# Reading swaps in a nanobody designed against UPF0179 protein HWN65_09980

The target is UPF0179 protein HWN65_09980 from a Candidatus Helarchaeota archaeon.

Target sequence: MDRILTLIGVKLAKKNRKFIFSGALPECENCDPSLKSVCLNNLEKGRMYEIIDIRNIIHPCAVHDGGVTVVEVQKAPIKTALDARKVYEGTTISFQYLDCDETSCKNYIFCKPKGIKENVKYKITQIFGNLPHICEKGKRLKLVELKG

Starting nanobody (numbered sequentially, like the target): DVQLVESGGGLVNPGGSLRLSCAASGRISSTYTMGWFRQAPGKEREFVVAIGGRYIFPDAVSLEGRFTISRDNAKNTVYLQINSLRPEDTAVYYCASGPPGRLKNPYSSSSYAYWGQGTLVTVSS

Predicted structure:
């Protein structure tokens, strides 16, 4: 399990909290270079992370009230629907969203997962089986866990 | 001074989706926290999702990732995409903006200085 050090606002630091990194802000431009590097360079924009530990080392920040604290995060495992014909545990895939635009679908959160990137390689670490609801488009799908 | 106007609410069937819009009439910097809250009849206003600072602040556990915030700075507009709607999502949805300055607590309604009038979402049972 890869643990990543970063800085997060003190009021946001809670074990098991998930967040999506949305990138630097203009206020970060003049930040101490060593703090800026830890805060920004270890995370990928658009990817979901989970806080796994808090080190209680606090630094000032122009963005976050009360400052930022050092945390350990991991890339959040992502549950997603994949074409059943492509699902084998332990294999690596290049992620592509399913060709479906049904925003009202009860499986939407699995077919359009957040915090994942297209054209990036992910390992299938678990196969959960069928989706909780029937696919109204007739697609043959399996619910899996991806780790990248 | 910021004025916020929500739109996009309405009556929908269970399992449906809606996209709510929050148009701002004042300048919103990227450091402002913009949040969505909702209030069901007879209940306290509750946090849905926020964007501000370097992060999106989801409440994915209780809302199962069905609510997505996005921001279009060119249009000075914040959106809430609601998917897989359920009868318990019936509520007035409010857009809120924090004050200028440092981010306080994006999860608390008391941290937000500007509020829209709300837009009603009704999910039929």

Every structure and outcome here is computed, with no experiment behind it.

## Mutant 1

Q: Do G53Y and I56L in CDR2, with R102K and L103V in CDR3, make this nanobody a better binder?

A: No, a far worse one is predicted, with no reliable placement on the target. In the parent sequence, the starting design, I56 shares a backbone hydrogen bond with target I20, R102 rests against target D65, and G53 and L103 only graze the surface. Tyrosine may crowd the space beside target S22 and L25, but no swap is isolated. The parent stays.

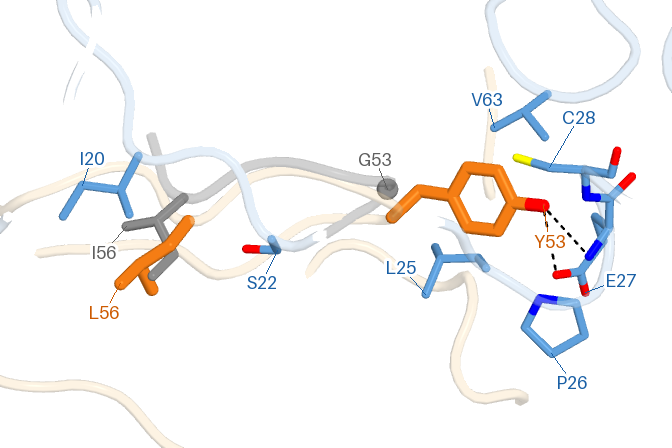
G53Y and I56L near target I20, S22 and L25, with old side chains gray, new ones orange and target residues blue. Here and below, any dashes link polar atoms that lie close in one sampled model; the discussion ignores those that don't recur across predictions.

## Mutant 2

Q: How do R54G, Y55G and P58E in CDR2, with K104R in CDR3, alter recognition of the target?

A: Predicted recognition worsens greatly, and no dependable complex emerges. The parent's R54 lies along target F21 and G23 to L25 and hydrogen-bonds to target S22 and H64. Its Y55 nestles among target I8, F19, F21 and H64, while P58 and K104 make only faint contact. Two glycines remove much contact surface and loosen the loop, a plausible cause. The swaps are dropped.

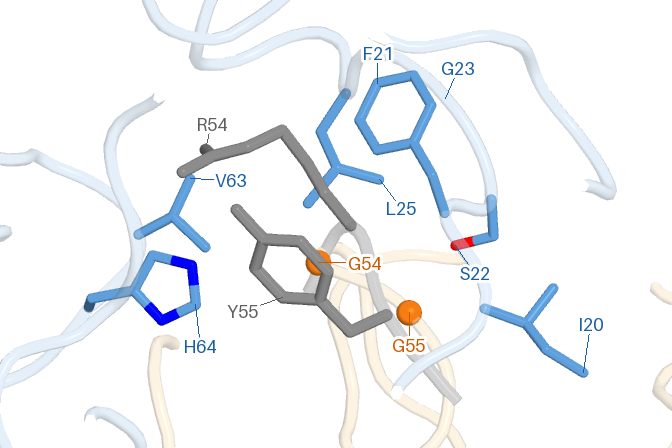
R54G and Y55G near target F21, S22, L25 and H64.

## Mutant 3

Q: Can T31N in CDR1, with R54D, Y55W and I56S in CDR2, be regarded as beneficial for engagement?

A: No, they are predicted to be highly detrimental, leaving the binding position uncertain. The parent's T31 touches target E27, and its residues 54 to 56 hold the target around I20 and S22. Aspartate lacks arginine's reach, tryptophan needs more room than tyrosine, and serine favors a strand less than isoleucine does. Any of these could matter. The parent stays.

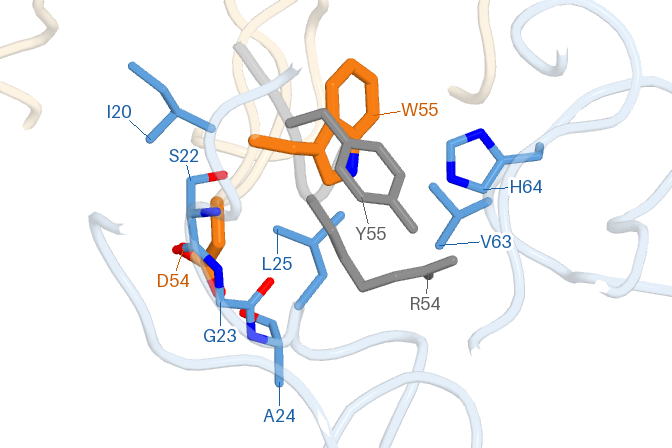
R54D and Y55W near target I20, S22, L25 and H64.

## Mutant 4

Q: Does P58S in CDR2 make this a better binder?

A: No, the prediction is far worse, without a trustworthy complex. Binder P58 only brushes target K18 and F19, so contacts hardly explain the loss. Proline restricts the backbone and may hold CDR2 in shape. It is retained.

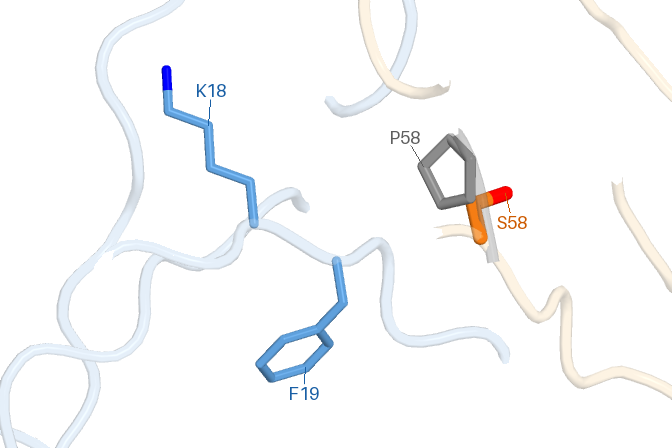
P58S beside target K18 and F19.

## Mutant 5

Q: How does F57A in CDR2 alter recognition?

A: Predicted recognition improves greatly. Binder F57 leans on target L12, whereas alanine makes no lasting contact. Binder Y55 now reaches L12, and binder R54 gains a hydrogen bond to the target G23 backbone and lies against target H64. R54 also gives up target F21 and one bond to S22, and binder T31 leaves target E27. Removing the ring may let the loop settle differently here. This mutant becomes the parent sequence.

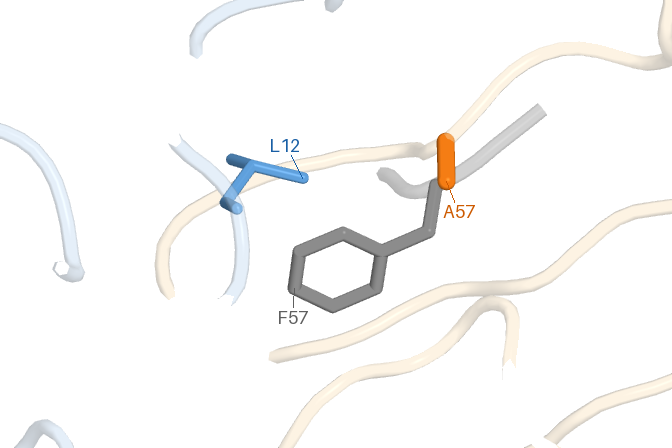
F57A beside target L12.

## Mutant 6

Q: Can Y55I in CDR2 be regarded as beneficial for engagement?

A: No, it is predicted to be detrimental. Binder Y55 spans target I8, L12, F19, F21 and H64 and hydrogen-bonds to the target L7 backbone. Isoleucine keeps only L12 and F19. Elsewhere, two hydrogen bonds disappear and one forms, between binder N83 and target Y108. A short hydrophobic side chain apparently fills only part of this patch, so tyrosine stays.

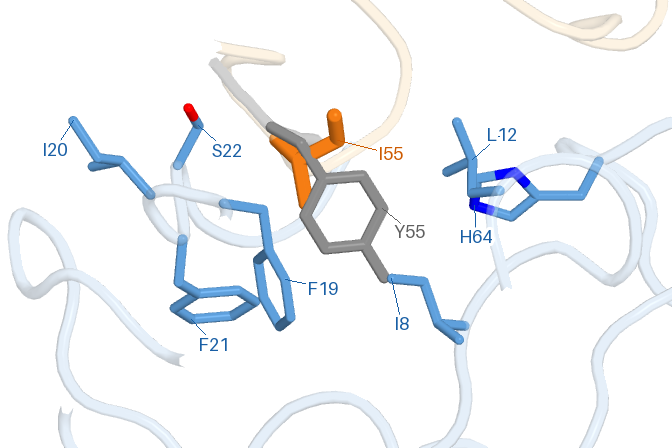
Y55I among target I8, L12, F19, F21 and H64.

## Mutant 7

Q: Do P58D in CDR2 and R102L, L103D and N105D in CDR3 make this a better binder?

A: No, a far worse one is predicted, with no settled placement. The parent's R102 runs along target A62 to D65, and its L103 pairs backbones with target V63 and D65. Its P58 meets target K18 and F19, and its N105 meets target K11. New acids near target D65 could be repelled, and the proline is lost again, but the causes cannot be separated. The parent stays.

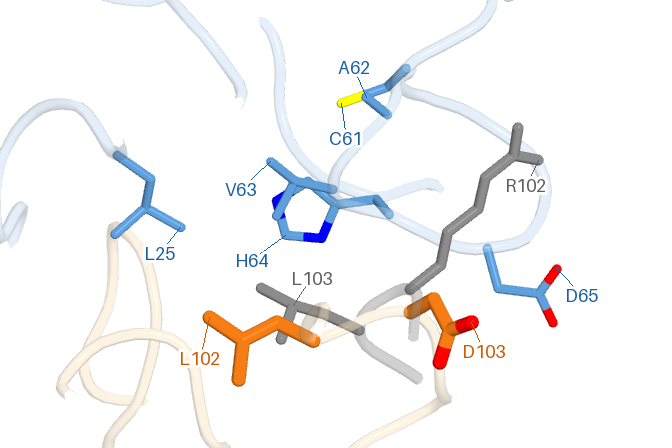
L103D and R102L near target A62, V63, H64 and D65.

## Mutant 8

Q: How do S30D in CDR1 and G101R, N105D and P106S in CDR3 alter recognition?

A: Predicted recognition improves. Where glycine makes no stable contact, binder R101 forms a salt bridge with target E27. Binder D105 keeps asparagine's contact with target K11 and adds a salt bridge to target R17. Binder position 30 stays clear of the target, and 106 still skims target L12. Elsewhere, binder Y107 gains a hydrogen bond to the target K18 backbone, while a few contacts lapse. Matching charges are a likely explanation, though no swap earns credit alone. All four enter the parent sequence.

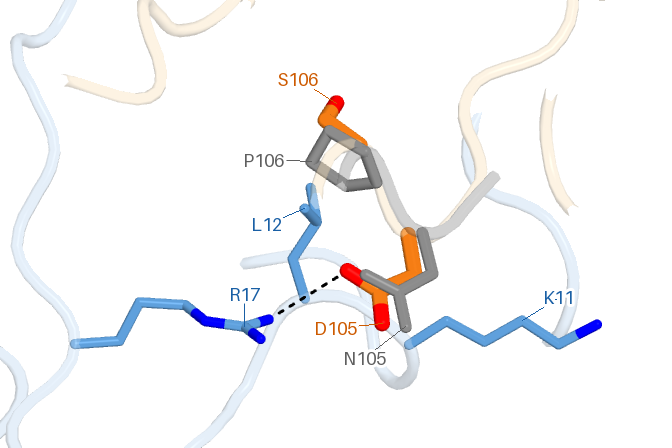
N105D and P106S near target K11, L12 and R17.

## Mutant 9

Q: Can G53Y and R54T in CDR2, with L103N and S106M in CDR3, be regarded as beneficial for engagement?

A: No, they are predicted to be strongly detrimental. Binder Y53 adds contacts with target S22 and L25, and binder M106 with target L12. However, binder T54 holds only target S22, losing arginine's links to G23, L25 and H64. Binder N103 still touches target H64 but loses leucine's backbone pairing with V63 and D65. The losses probably outweigh the gains, and the parent stays.

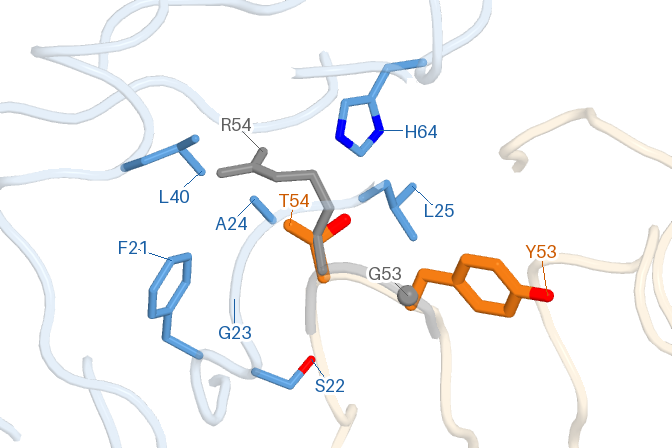
R54T and G53Y near target S22, G23, L25 and H64.

## Mutant 10

Q: Does Y107F in CDR3 make this a better binder?

A: No, it is predicted to be far worse and cannot be reliably placed. Binder Y107 sits against target L12 and R17 and hydrogen-bonds to the target K18 backbone. Phenylalanine lacks only the hydroxyl, which suggests that this polar tip matters. Tyrosine stays.

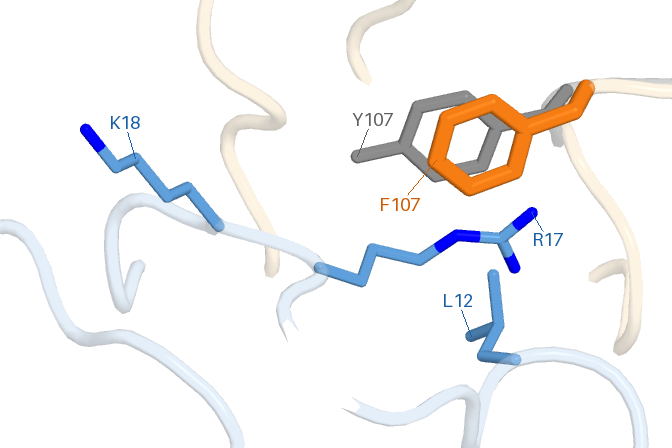
Y107F beside target L12, R17 and K18.

## Mutant 11

Q: How do G53K and I56V in CDR2, with R102Y and Y107F in CDR3, alter recognition?

A: Predicted recognition worsens sharply, with no credible complex. The parent's G53 skims target S22 to L25, its I56 holds target I20, and its R102 meets target D65. Y107F already causes a large drop alone, so little can be learned about the other swaps. None is kept.

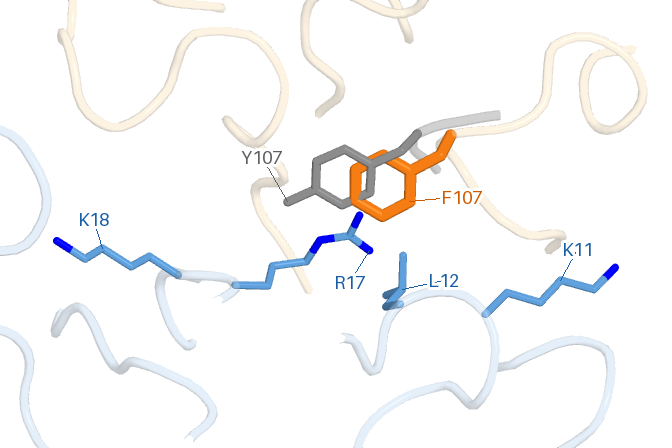
Y107F near target K11, L12, R17 and K18.

## Mutant 12

Q: Can Y55K in CDR2 be regarded as beneficial for engagement?

A: No, it is predicted to be severely detrimental, and the placement becomes uncertain. Binder Y55 covers a largely nonpolar patch including target I8, L12, F19 and F21. Lysine removes the ring and brings a charge that is probably costly to bury there. The parent stays.

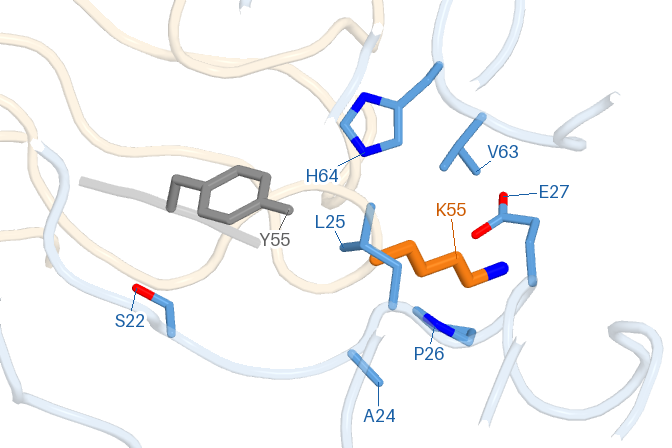
Y55K with target S22, L25, E27 and H64.

## Mutant 13

Q: Does L103P in CDR3 make this a better binder?

A: No, a far worse one is predicted. Binder L103 lies against target V63 and H64 and pairs backbones with V63 and D65, whereas proline keeps no lasting contact. The nanobody shifts, also losing the salt bridge between its D59 and target K114. Proline has no backbone NH to donate, which likely breaks the pairing. Leucine stays.

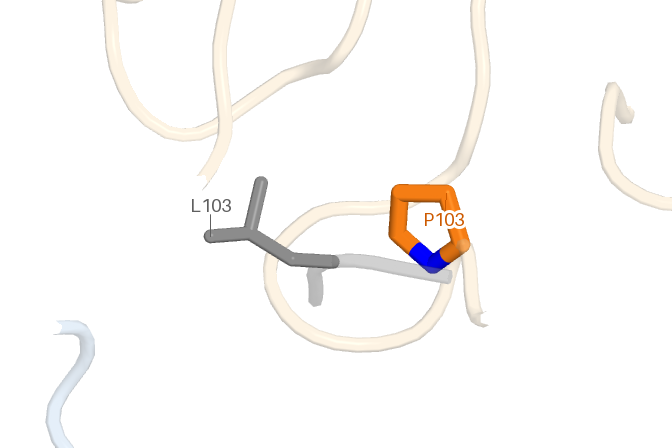
The L103P swap in close-up.

## Mutant 14

Q: How does A57F in CDR2 alter recognition?

A: Predicted recognition improves. Alanine has no stable partner, while the restored ring meets target L12 and F19. Binder Y55 gives up target F21 and its bond to L7, and binder R54 loses some contact with target H64. Removing this same ring helps in mutant 5, so its value may depend on the four swaps adopted since, though the contacts do not show how. This mutant becomes the parent sequence.

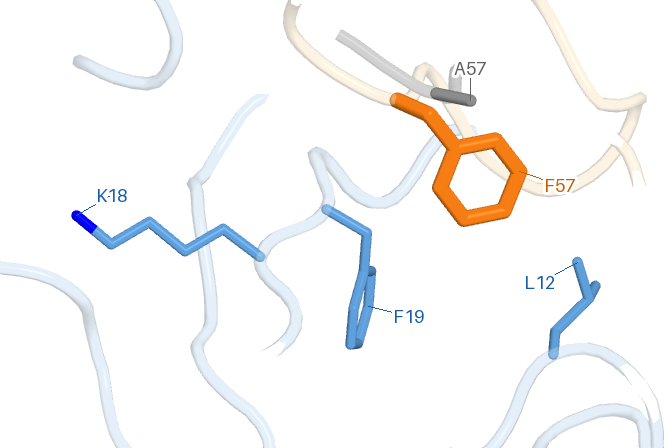
A57F beside target L12, K18 and F19.

## Mutant 15

Q: Can Y32F in CDR1, R54N and Y55K in CDR2, and D105T in CDR3 be regarded as beneficial for engagement?

A: No, they are predicted to be highly detrimental, with no dependable complex. Phenylalanine cannot make binder Y32's hydrogen bond to target E27, asparagine lacks binder R54's reach toward target C39 and H64, and threonine removes the negative charge beside target K11. Y55K, harmful alone earlier, may be enough to explain the drop. The parent stays.

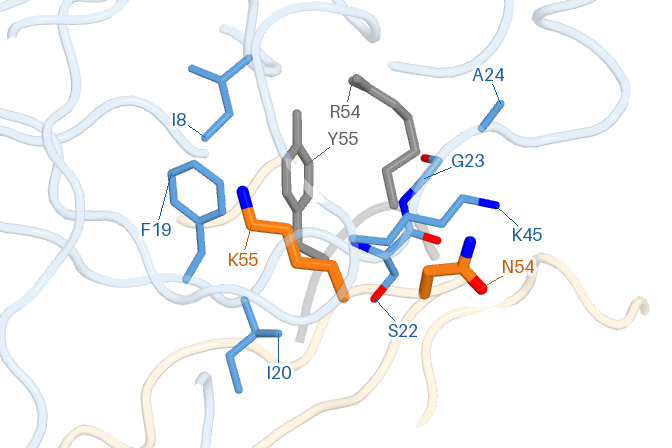
Y55K and R54N near target I8, F19, I20 and S22.

## What the predictions favor

The best design is mutant 14, which carries S30D, G101R, N105D and P106S. Its interface is confidently modelled, and it is predicted to be far better than the start.

Final sequence: DVQLVESGGGLVNPGGSLRLSCAASGRISDTYTMGWFRQAPGKEREFVVAIGGRYIFPDAVSLEGRFTISRDNAKNTVYLQINSLRPEDTAVYYCASGPPRRLKDSYSSSSYAYWGQGTLVTVSS

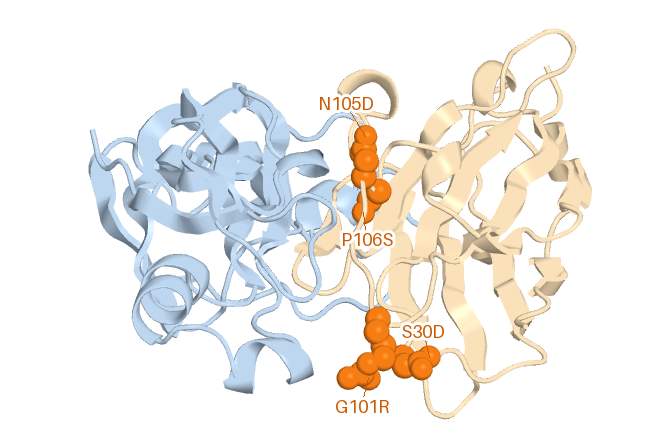
The final complex, with the target pale blue, the binder pale orange and side chains that differ from the start as orange spheres.

In CDR2, the predictions favor backbone pairing of binder R54 and I56 with target S22 and I20, with the long arginine reaching target L25 and H64. They favor tyrosine at binder position 55, over target I8, L12 and F19, and proline at 58. Phenylalanine at 57 can add to that nonpolar contact, depending on the surrounding sequence.

In CDR3, they favor leucine at 103, with its backbone paired to target V63 and D65, and tyrosine at 107, although that residue's hydrogen bond is absent from the final model. Around the edges, they favor complementary charges: binder R101 by target E27, binder D105 by target K11, and binder D59 by target K114. These charges are not tested singly.

The predictions argue against isoleucine or lysine at binder position 55, serine at 58, proline at 103 and phenylalanine at 107. Shortening R54 also looks risky, though it is only tried alongside other swaps.